The target is a bacterial addiction module antidote protein of the HigA family. Its site combines the N-terminal loop with a helical surface, where hydrophobic side chains lie beside glutamates.

Target sequence: MKMYNPPHPGEVLQELYLQPLGLTVTETADALGVSHQILSAIIEGCYSITPDIAMRLSKAFSTNPTVWLGMEQDYDLWQVKQRLDLSEVRVLRDSESEFMASF

Starting antibody Fv: VH: QVQLQQSGPRLVRPSQTLSLTCAISGDSVSSLFIGWSWIRQSPSRGLEWLGRTYFISQWINDYAVSVKSRITVNPDTSRNQFTLQLNSVTPEDTALYYCARNDYFYVYFDIWGQGTLVTVSS VL: QSALTQPASVSGSPGQSITISCTGTSSDMGGKYRISWYQQHPDKAPKVLLYEVSNRASGVSSRFSGSKSGNTASLTISGLQAEDQADYHCSSGRISPPGVFGGGTKLTVL

Predicted complex (target, then binder):
């Protein structure tokens, strides 16, 4: 993961997709088949992009669903890194593992 | 390694169109979530972002309000480059013009071209 | 035209620390705005030093640090060196549209 303090994918959706394309939240929610409340919460960064929503976004905007899930993953890992205390976690394999030296 | 190489004329007459080209190596002009911008610099105004093009399933442009009526930024995927066209120039458009890359969502310009000083004069 | 205010010049002696401020309003420096800093030597293109207020770009010395308090961002250069003599620009922007720049600050190393 190369991201430092990545934006919530809802901010990306609003600023790179909805605003430039002139789409309202209401018409986008209708097109995605999701409630206006859920889409608004995603845009405000209060609700995660689930696999279901990622598939809907991918169809609507001709993207790969892993683009949306990847942005959510980067965001979530950064948020967890800010609060999670790993001092109680024992190393069970030596530090030569390439598994995520930092989140 | 990403590099941006600029080309274009250095002298433009008032009322004509300023045209510049930025060639990209080490990256693709159609890379997802990468913006390709034009920025200019003058003693009176400092650095001024003018506009960009980017690809998110379709090509989209963002233009600064101050030049929105006169500017066009176009990608060229076959040559892996993008261009600036600024119409109806005046001497106030005299500046050092840069192309620059936004690497991802972070609203910073991580790779810059070498700069082209464009003089608008009769 | 510039919405971000920087001092026109600052100076310092080798080994000292200096700070360059960049001040805007909540409408151009508030919550979701992203702050970056650029170094520009004479006749050269700007080079990014910091993004996201305090994150150093690749290859940038730890002598460069950043902070933000309210609508003021700050670039601090510690252990001042002769090669730090340059112009310094701040920028604030959103994902769309990007980049409002400050007026720039000329740093003179005495």
């Amino acid at each position: 993961m190369k991201m430092y303090n990545p934006p919530h994918p809802g901010e990306v959706l609003q600023e790179l997709y909805l605003q430039p394309l002139g789409l309202t939240v209401t018409e986008t929610a209708d097109a995605l088949g999701v409630s206006h409340q859920i889409l608004s919460a995603i845009i405000e960064g209060c609700y995660s992009i689930t696999p279901d929503i990622a598939m809907r976004l991918s169809k609507a905007f001709s993207t790969n669903p892993t683009v949306w899930l990847g942005m959510e993953q980067d965001y979530d890992l950064w948020q967890v890194k800010q609060r999670l205390d790993l001092s109680e976690v024992r190393v069970l394999r030596d530090s030569e593992s390439e598994f995520m030296a930092s989140f | 390694q990403v590099q941006l190489q600029q080309s274009g004329p250095r002298l433009v007459r008032p009322s004509q169109t300023l045209s510049l080209t930025c060639a990209i190596s080490g990256d693709s002009v159609s890379s997802l979530f990468i913006g390709w911008s034009w920025i200019r610099q003058s003693p009176s105004r400092g650095l001024e972002w003018l506009g960009r093009t980017y690809f998110i399933s379709q090509w989209i442009n963002d233009y600064a309000v101050s030049v929105k009526s006169r500017i066009t930024v176009n990608p060229d995927t076959s040559r892996n480059q993008f261009t600036l066209q600024l119409n109806s120039v005046t001497p106030e458009d005299t500046a050092l013009y840069y192309c620059a890359r936004n690497d991802y969502f972070y609203v910073y310009f991580d790779i810059w071209g070498q700069g082209t000083l464009v003089t608008v004069s009769s | 035209q510039s919405a971000l205010t920087q001092p026109a010049s600052v100076s310092g002696s080798p080994g000292q620390s200096i700070t360059i401020s960049c001040t805007g309003t909540s409408s151009d420096m508030g919550g979701k705005y992203r702050i970056s800093w650029y170094q520009q030597h004479p006749d050269k293109a700007p080079k990014v030093l910091l993004y996201e207020v305090s994150n150093r770009a690749s290859g940038v010395s730890s002598r460069f640090s950043g902070s933000k308090s309210g609508n003021t961002a700050s670039l601090t250069i510690s252990g001042l060196q002769a090669e730090d003599q340059a112009d310094y620009h701040c920028s604030s922007g959103r994902i769309s549209p990007p980049g409002v720049f400050g007026g720039g600050t000329k740093l003179t190393v005495l």

Binder residues carry H: or L: for the heavy or light chain, and target residues have no prefix. Numbering is sequential along each chain. All structures and outcomes here come from computer prediction, and none is measured. Each variant is built on and compared with the reference, the best design so far.

## H:Y104Q

What happens when glutamine replaces a CDR-H3 tyrosine?

The predicted effect of H:Y104Q is strongly positive. The tyrosine has no steady contact with the target, whereas the glutamine rests against L16. Elsewhere, L:K32 reaches E11 and L:R34 hydrogen-bonds to the N5 backbone, though L:I95 loses its backbone bond to E15. The slimmer side chain may let both chains settle better. This variant becomes the reference.

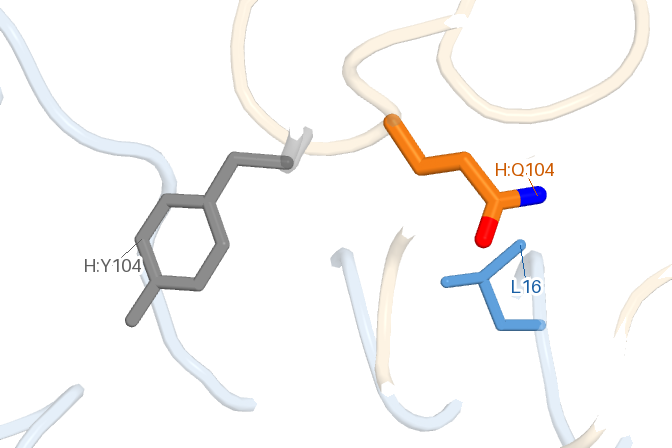
H:Y104Q beside L16, with the old binder laid onto the new pose, the old side chain gray, the new one orange and the target blue. Dashes in these pictures mark polar contacts in a single prediction; the discussion ignores those that don't recur across predictions.

## L:S54Q/L:R94W

How does a CDR-L2 glutamine fare alongside a CDR-L3 tryptophan?

L:S54Q/L:R94W has a strongly negative predicted effect. Position L:54 loses its hydrogen bond to Y4. The tryptophan lies against E11 and E15 but cannot replace arginine's salt bridge to E15, and the L:S96 backbone bond to E15 also goes. Lost polar pairing is a likely cause, though either mutation could be responsible.

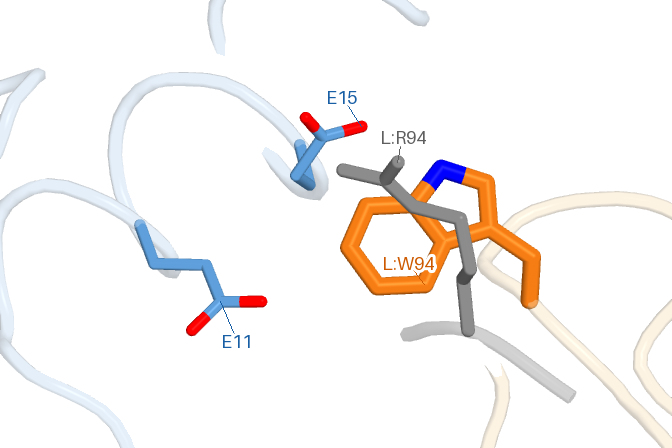
L:R94W with target residues E11 and E15.

## L:I95Y

What does an aromatic ring do at L:95 in CDR-L3?

For L:I95Y, the predicted effect is negative. Isoleucine touches P7, E11, V12, E15 and L16, while tyrosine keeps only E11, E15 and L16. H:Y54 also leaves L16, and L:S96 loses its backbone bond to E15, suggesting that the bulky ring disturbs its neighbours.

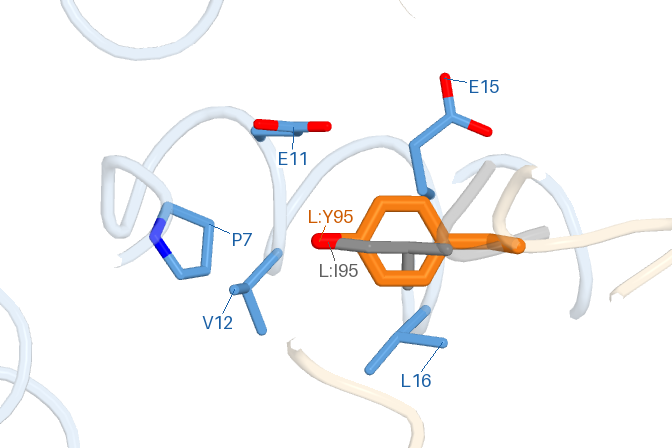
L:I95Y among target residues P7, E11, V12, E15 and L16.

## L:N55E/L:R94K

What follows from glutamate in CDR-L2 and lysine in CDR-L3?

L:N55E/L:R94K comes out negative in the prediction. Glutamate sits against Y4 as asparagine does, but lysine only grazes E15, and both the salt bridge and the L:S96 backbone bond disappear. Arginine's broad guanidinium group may suit E15 better than charge alone, although this pair does not isolate it.

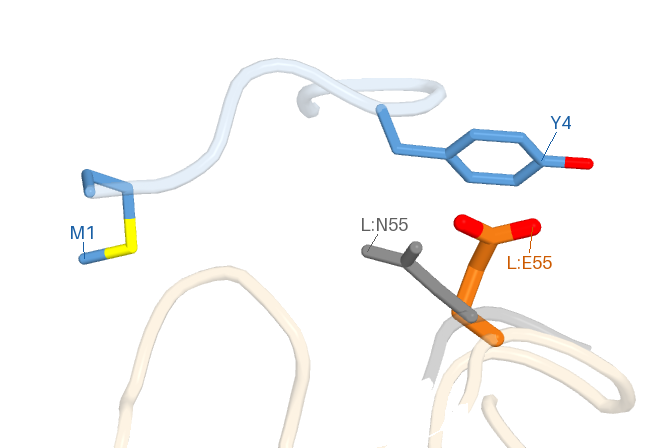
L:N55E with target residues M1 and Y4.

## L:N55Q/L:P97N

What if the amide at L:55 is lengthened and a CDR-L3 proline becomes asparagine?

The predicted effect of L:N55Q/L:P97N is positive. Glutamine keeps the contact with Y4, and neither residue at L:97 steadily touches the target. Nearby, L:S96 gains a hydrogen bond to E15 while L:I95 leaves V12. Removing proline may let the loop adjust, but the credit belongs to the pair. Both mutations enter the reference.

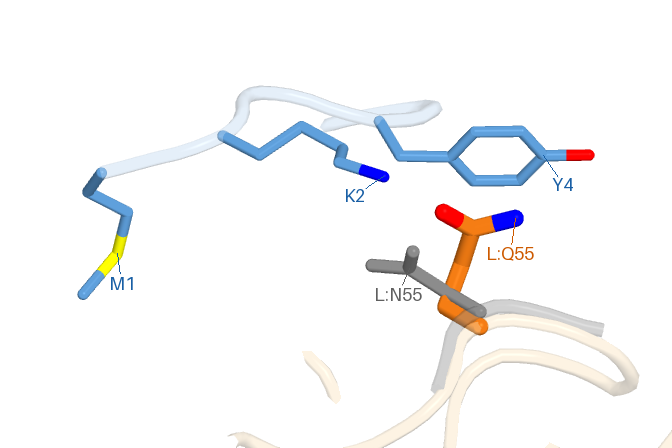
L:N55Q with target residues M1, K2 and Y4.

## L:I95L

Does the branching of the L:95 side chain matter?

L:I95L is neutral in the prediction, so the reference stays. Leucine trades P7 for V12, keeps E11, E15 and L16, and forms a backbone hydrogen bond to E15. The two aliphatic isomers appear to fit about equally well.

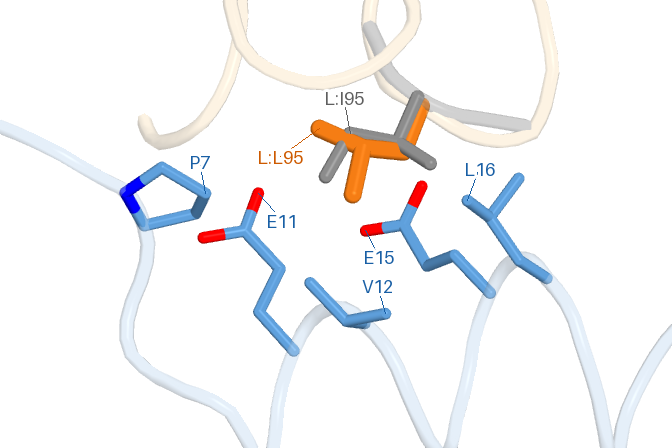
L:I95L among target residues P7, E11, V12, E15 and L16.

## H:N102L/H:F105L

How do two leucines in CDR-H3 fare?

H:N102L/H:F105L has a positive predicted effect. Position H:102 makes no lasting target contact before or after. At H:105, leucine keeps phenylalanine's hydrophobic contacts with P7 and V12 but gives up M71. Elsewhere, H:I60 gains L21 and L:I95 moves from P7 to V12. These exchanges do not clearly explain the gain. Both leucines are carried into the reference.

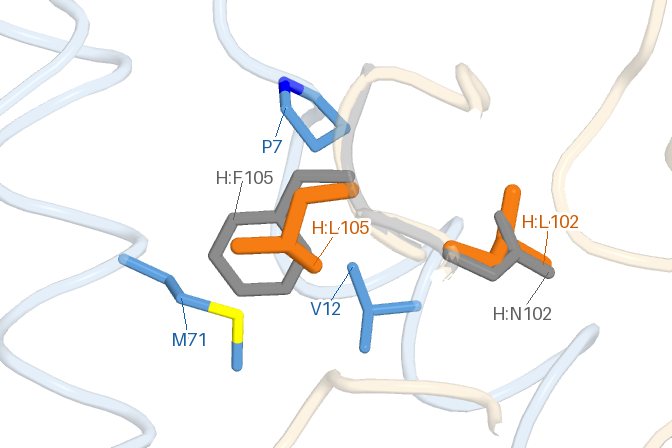
H:N102L/H:F105L with target residues P7, V12 and M71.

## L:E52T/L:S96G

What comes of shortening residues in CDR-L2 and CDR-L3?

The predicted effect of L:E52T/L:S96G is neutral, and neither mutation is kept. Threonine still touches Y4 but loses glutamate's packing and hydrogen bond with N5, while H:Y106 lets go of Y4 and N5. Glycine retains only the backbone bond to E15, which needs no side chain.

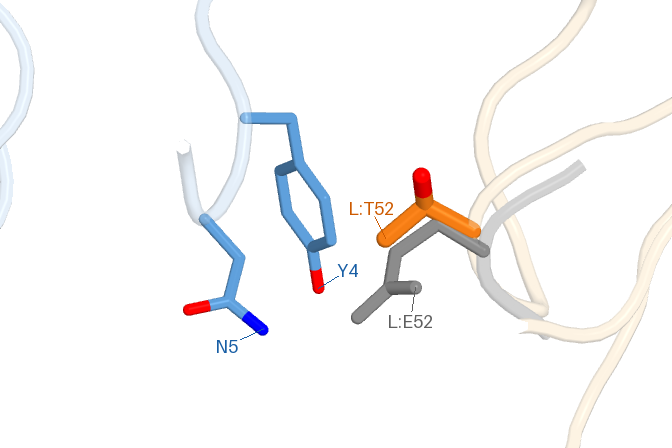
L:E52T with target residues Y4 and N5.

## H:F33V/H:R52Y

What do valine in CDR-H1 and tyrosine in CDR-H2 do together?

With H:F33V/H:R52Y, the predicted effect is negative. Phenylalanine spans a hydrophobic patch of V12, L16, V67 and M71, which the short valine does not reach. Arginine only brushes L16, and tyrosine has no consistent contact. Losing the ring at H:33 seems the likelier cause, though it is not tested alone.

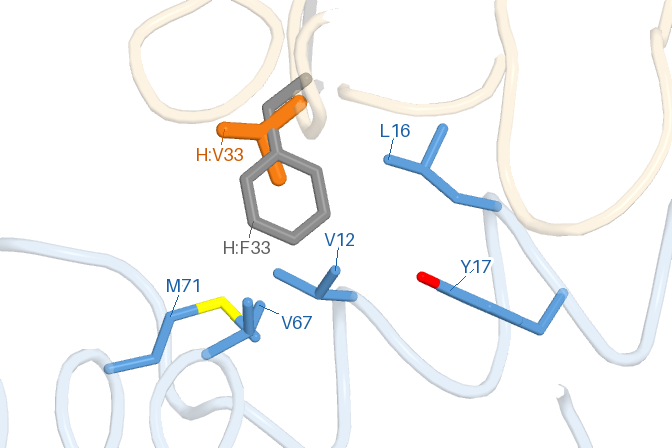
H:F33V with target residues V12, L16, Y17, V67 and M71.

## L:S96R

How does another arginine in CDR-L3 behave near E15?

L:S96R leaves the prediction essentially unchanged and is not adopted. Arginine keeps the backbone bond and packing with E15 and extends to Q19, but it drops serine's other hydrogen bond and forms no salt bridge. As with glycine, the backbone may be what counts.

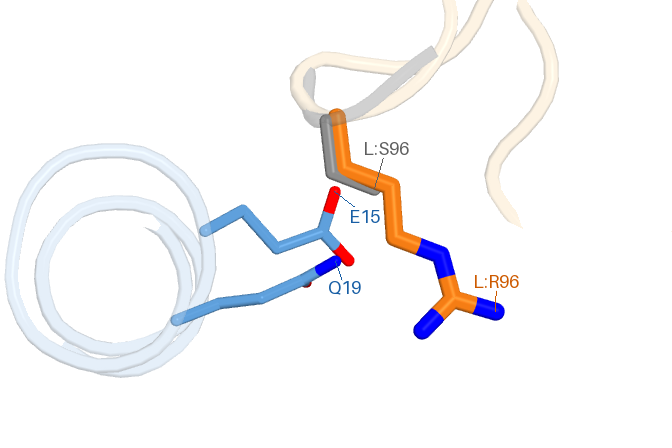
L:S96R with target residues E15 and Q19.

## H:Y54K

What happens when a CDR-H2 tyrosine becomes lysine?

The predicted effect of H:Y54K is negative. Both residues lie against L16, so the contacts alone give no explanation. A flat ring plausibly covers this hydrophobic side chain better than a flexible, charged chain does.

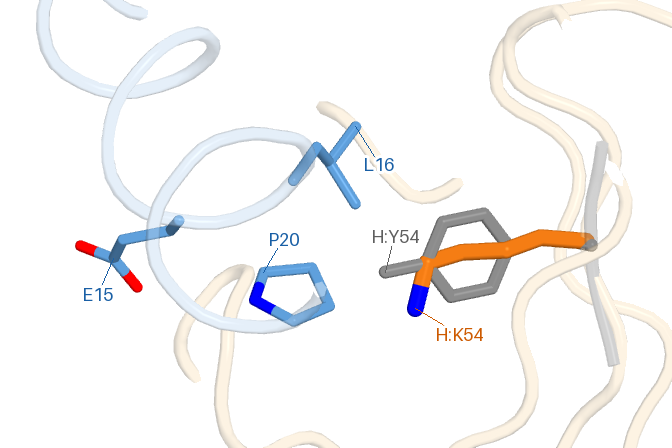
H:Y54K with target residues E15, L16 and P20.

## H:Y54L

And what about leucine at the same position?

H:Y54L also has a negative predicted effect. Leucine still meets L16, and H:I56 joins it there, but H:Q58 and H:I60 both lose L21. Taken with lysine, this suggests that tyrosine's shape supplies something that hydrophobicity alone does not.

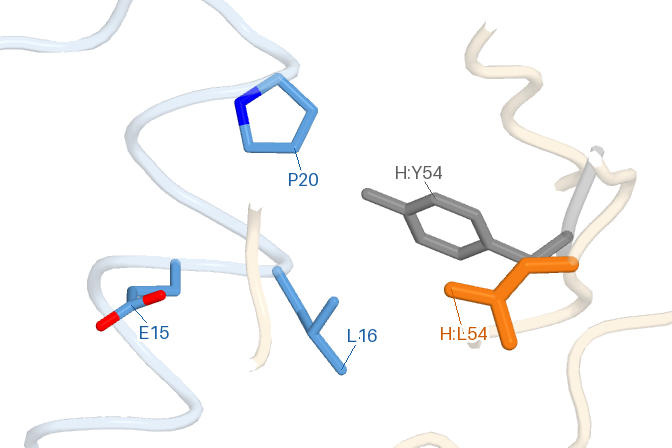
H:Y54L with target residues E15, L16 and P20.

## H:D103V/L:Q55N

What if a CDR-H3 aspartate becomes valine while L:55 returns to asparagine?

H:D103V/L:Q55N is strongly negative in the prediction. The salt bridge to K2 is lost, and valine makes only glancing contact with M1. Asparagine stays on Y4 and adds a hydrogen bond to it. The binder shifts on the target, with H:L32 leaving V67 and H:F33 leaving V12 and L16. That lost hydrophobic packing may explain the drop, which cannot be assigned to either mutation.

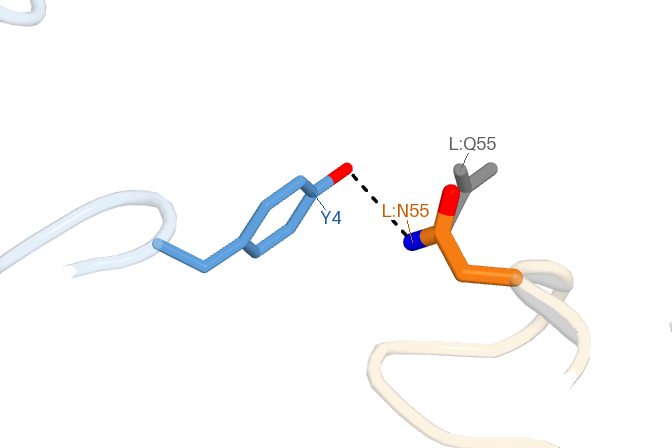
L:Q55N beside target residue Y4, with the old binder laid onto the new pose.

## H:F55Y/L:I95M

How does an added hydroxyl in CDR-H2 combine with methionine at L:95?

For H:F55Y/L:I95M, the predicted effect is neutral, and the reference stands. Neither ring at H:55 holds a target contact. Methionine covers the same residues as isoleucine and adds P7, but lacks the backbone bond to E15. Its flexible chain presumably adapts to the space.

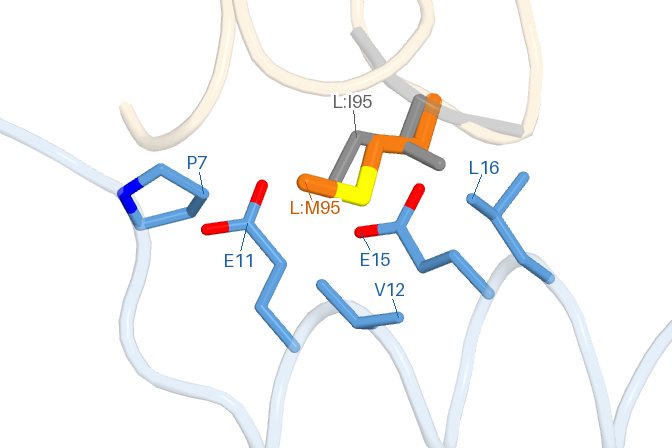
L:I95M among target residues P7, E11, V12, E15 and L16.

## H:I56T/L:I95A

What happens when isoleucines in CDR-H2 and CDR-L3 both shrink?

H:I56T/L:I95A has a neutral predicted effect and is not carried forward. Threonine keeps Y17 but loses L21. Alanine gives up E11 and V12 while retaining E15, L16 and the backbone bond to E15. Filling all the space at L:95 therefore seems unnecessary.

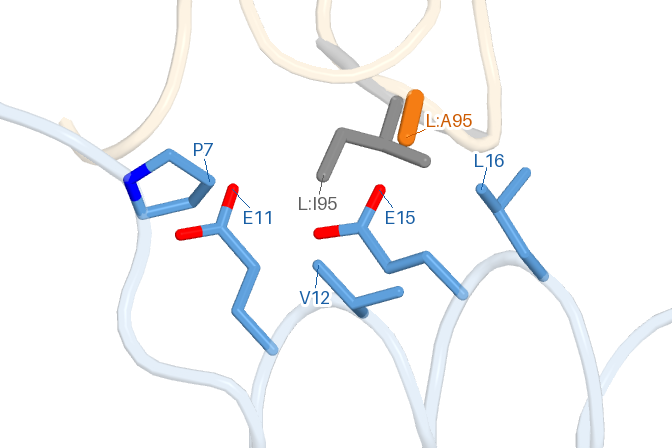
L:I95A among target residues P7, E11, V12, E15 and L16.

## H:D103N/L:Y51I

What do an uncharged amide at H:103 and a framework isoleucine do?

The predicted effect of H:D103N/L:Y51I is neutral, leaving the reference in place. Asparagine loses the K2 salt bridge, and isoleucine touches M1 where tyrosine touches K2. H:Y106 also loses its hydrogen bonds to the K2 and Y4 backbone. The missing salt bridge alone is thus unlikely to explain the result of H:D103V/L:Q55N.

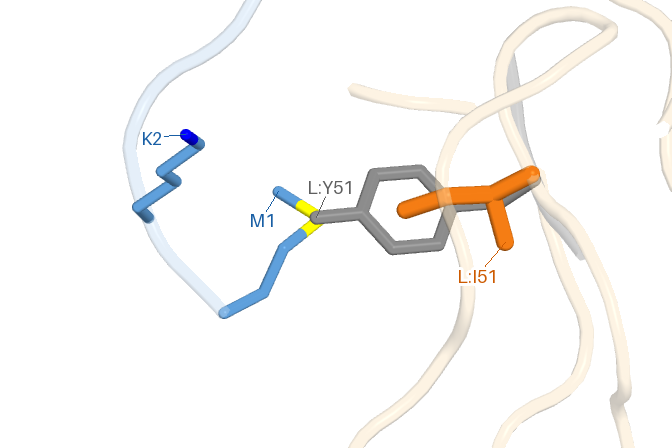
L:Y51I with target residues M1 and K2.

## What the predictions favor

The best design overall is H:N102L/H:Y104Q/H:F105L/L:N55Q/L:P97N. It ranks far above the start, and its interface is predicted with confidence.

Its sequence: VH: QVQLQQSGPRLVRPSQTLSLTCAISGDSVSSLFIGWSWIRQSPSRGLEWLGRTYFISQWINDYAVSVKSRITVNPDTSRNQFTLQLNSVTPEDTALYYCARLDQLYVYFDIWGQGTLVTVSS VL: QSALTQPASVSGSPGQSITISCTGTSSDMGGKYRISWYQQHPDKAPKVLLYEVSQRASGVSSRFSGSKSGNTASLTISGLQAEDQADYHCSSGRISNPGVFGGGTKLTVL

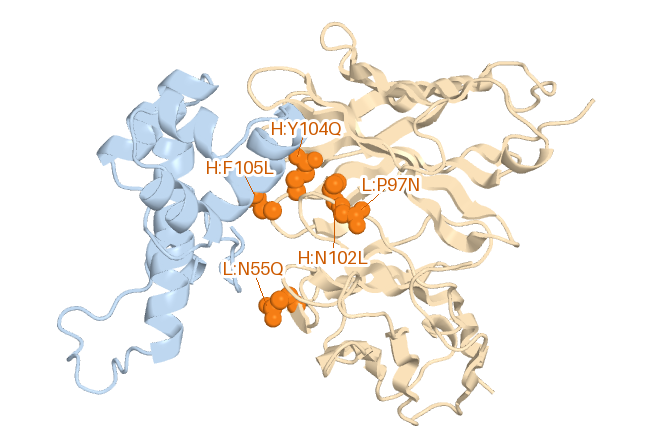
The whole final complex, with the target pale blue, the binder pale orange and the side chains that differ from the start as orange spheres.

On the hydrophobic helical surface, the predictions favor aromatic rings: tyrosine at H:54 against L16, and probably phenylalanine at H:33 across V12, L16, V67 and M71. In CDR-H3, glutamine at H:104 is the clearest single gain. Leucines at H:102 and H:105 are favored as a pair, as are L:Q55 and L:N97.

Around E15, the favored designs keep a salt-bridging arginine at L:94 and a backbone hydrogen bond from L:96, where the side chain can vary. Position L:95 accepts small or medium nonaromatic, hydrophobic residues. Several polar contacts with the target's N-terminal loop appear dispensable.

The predictions argue against tyrosine at L:95 and against lysine or leucine at H:54. On the less direct evidence of paired mutations, they also disfavor replacing L:R94 or placing valine at H:33 or H:103.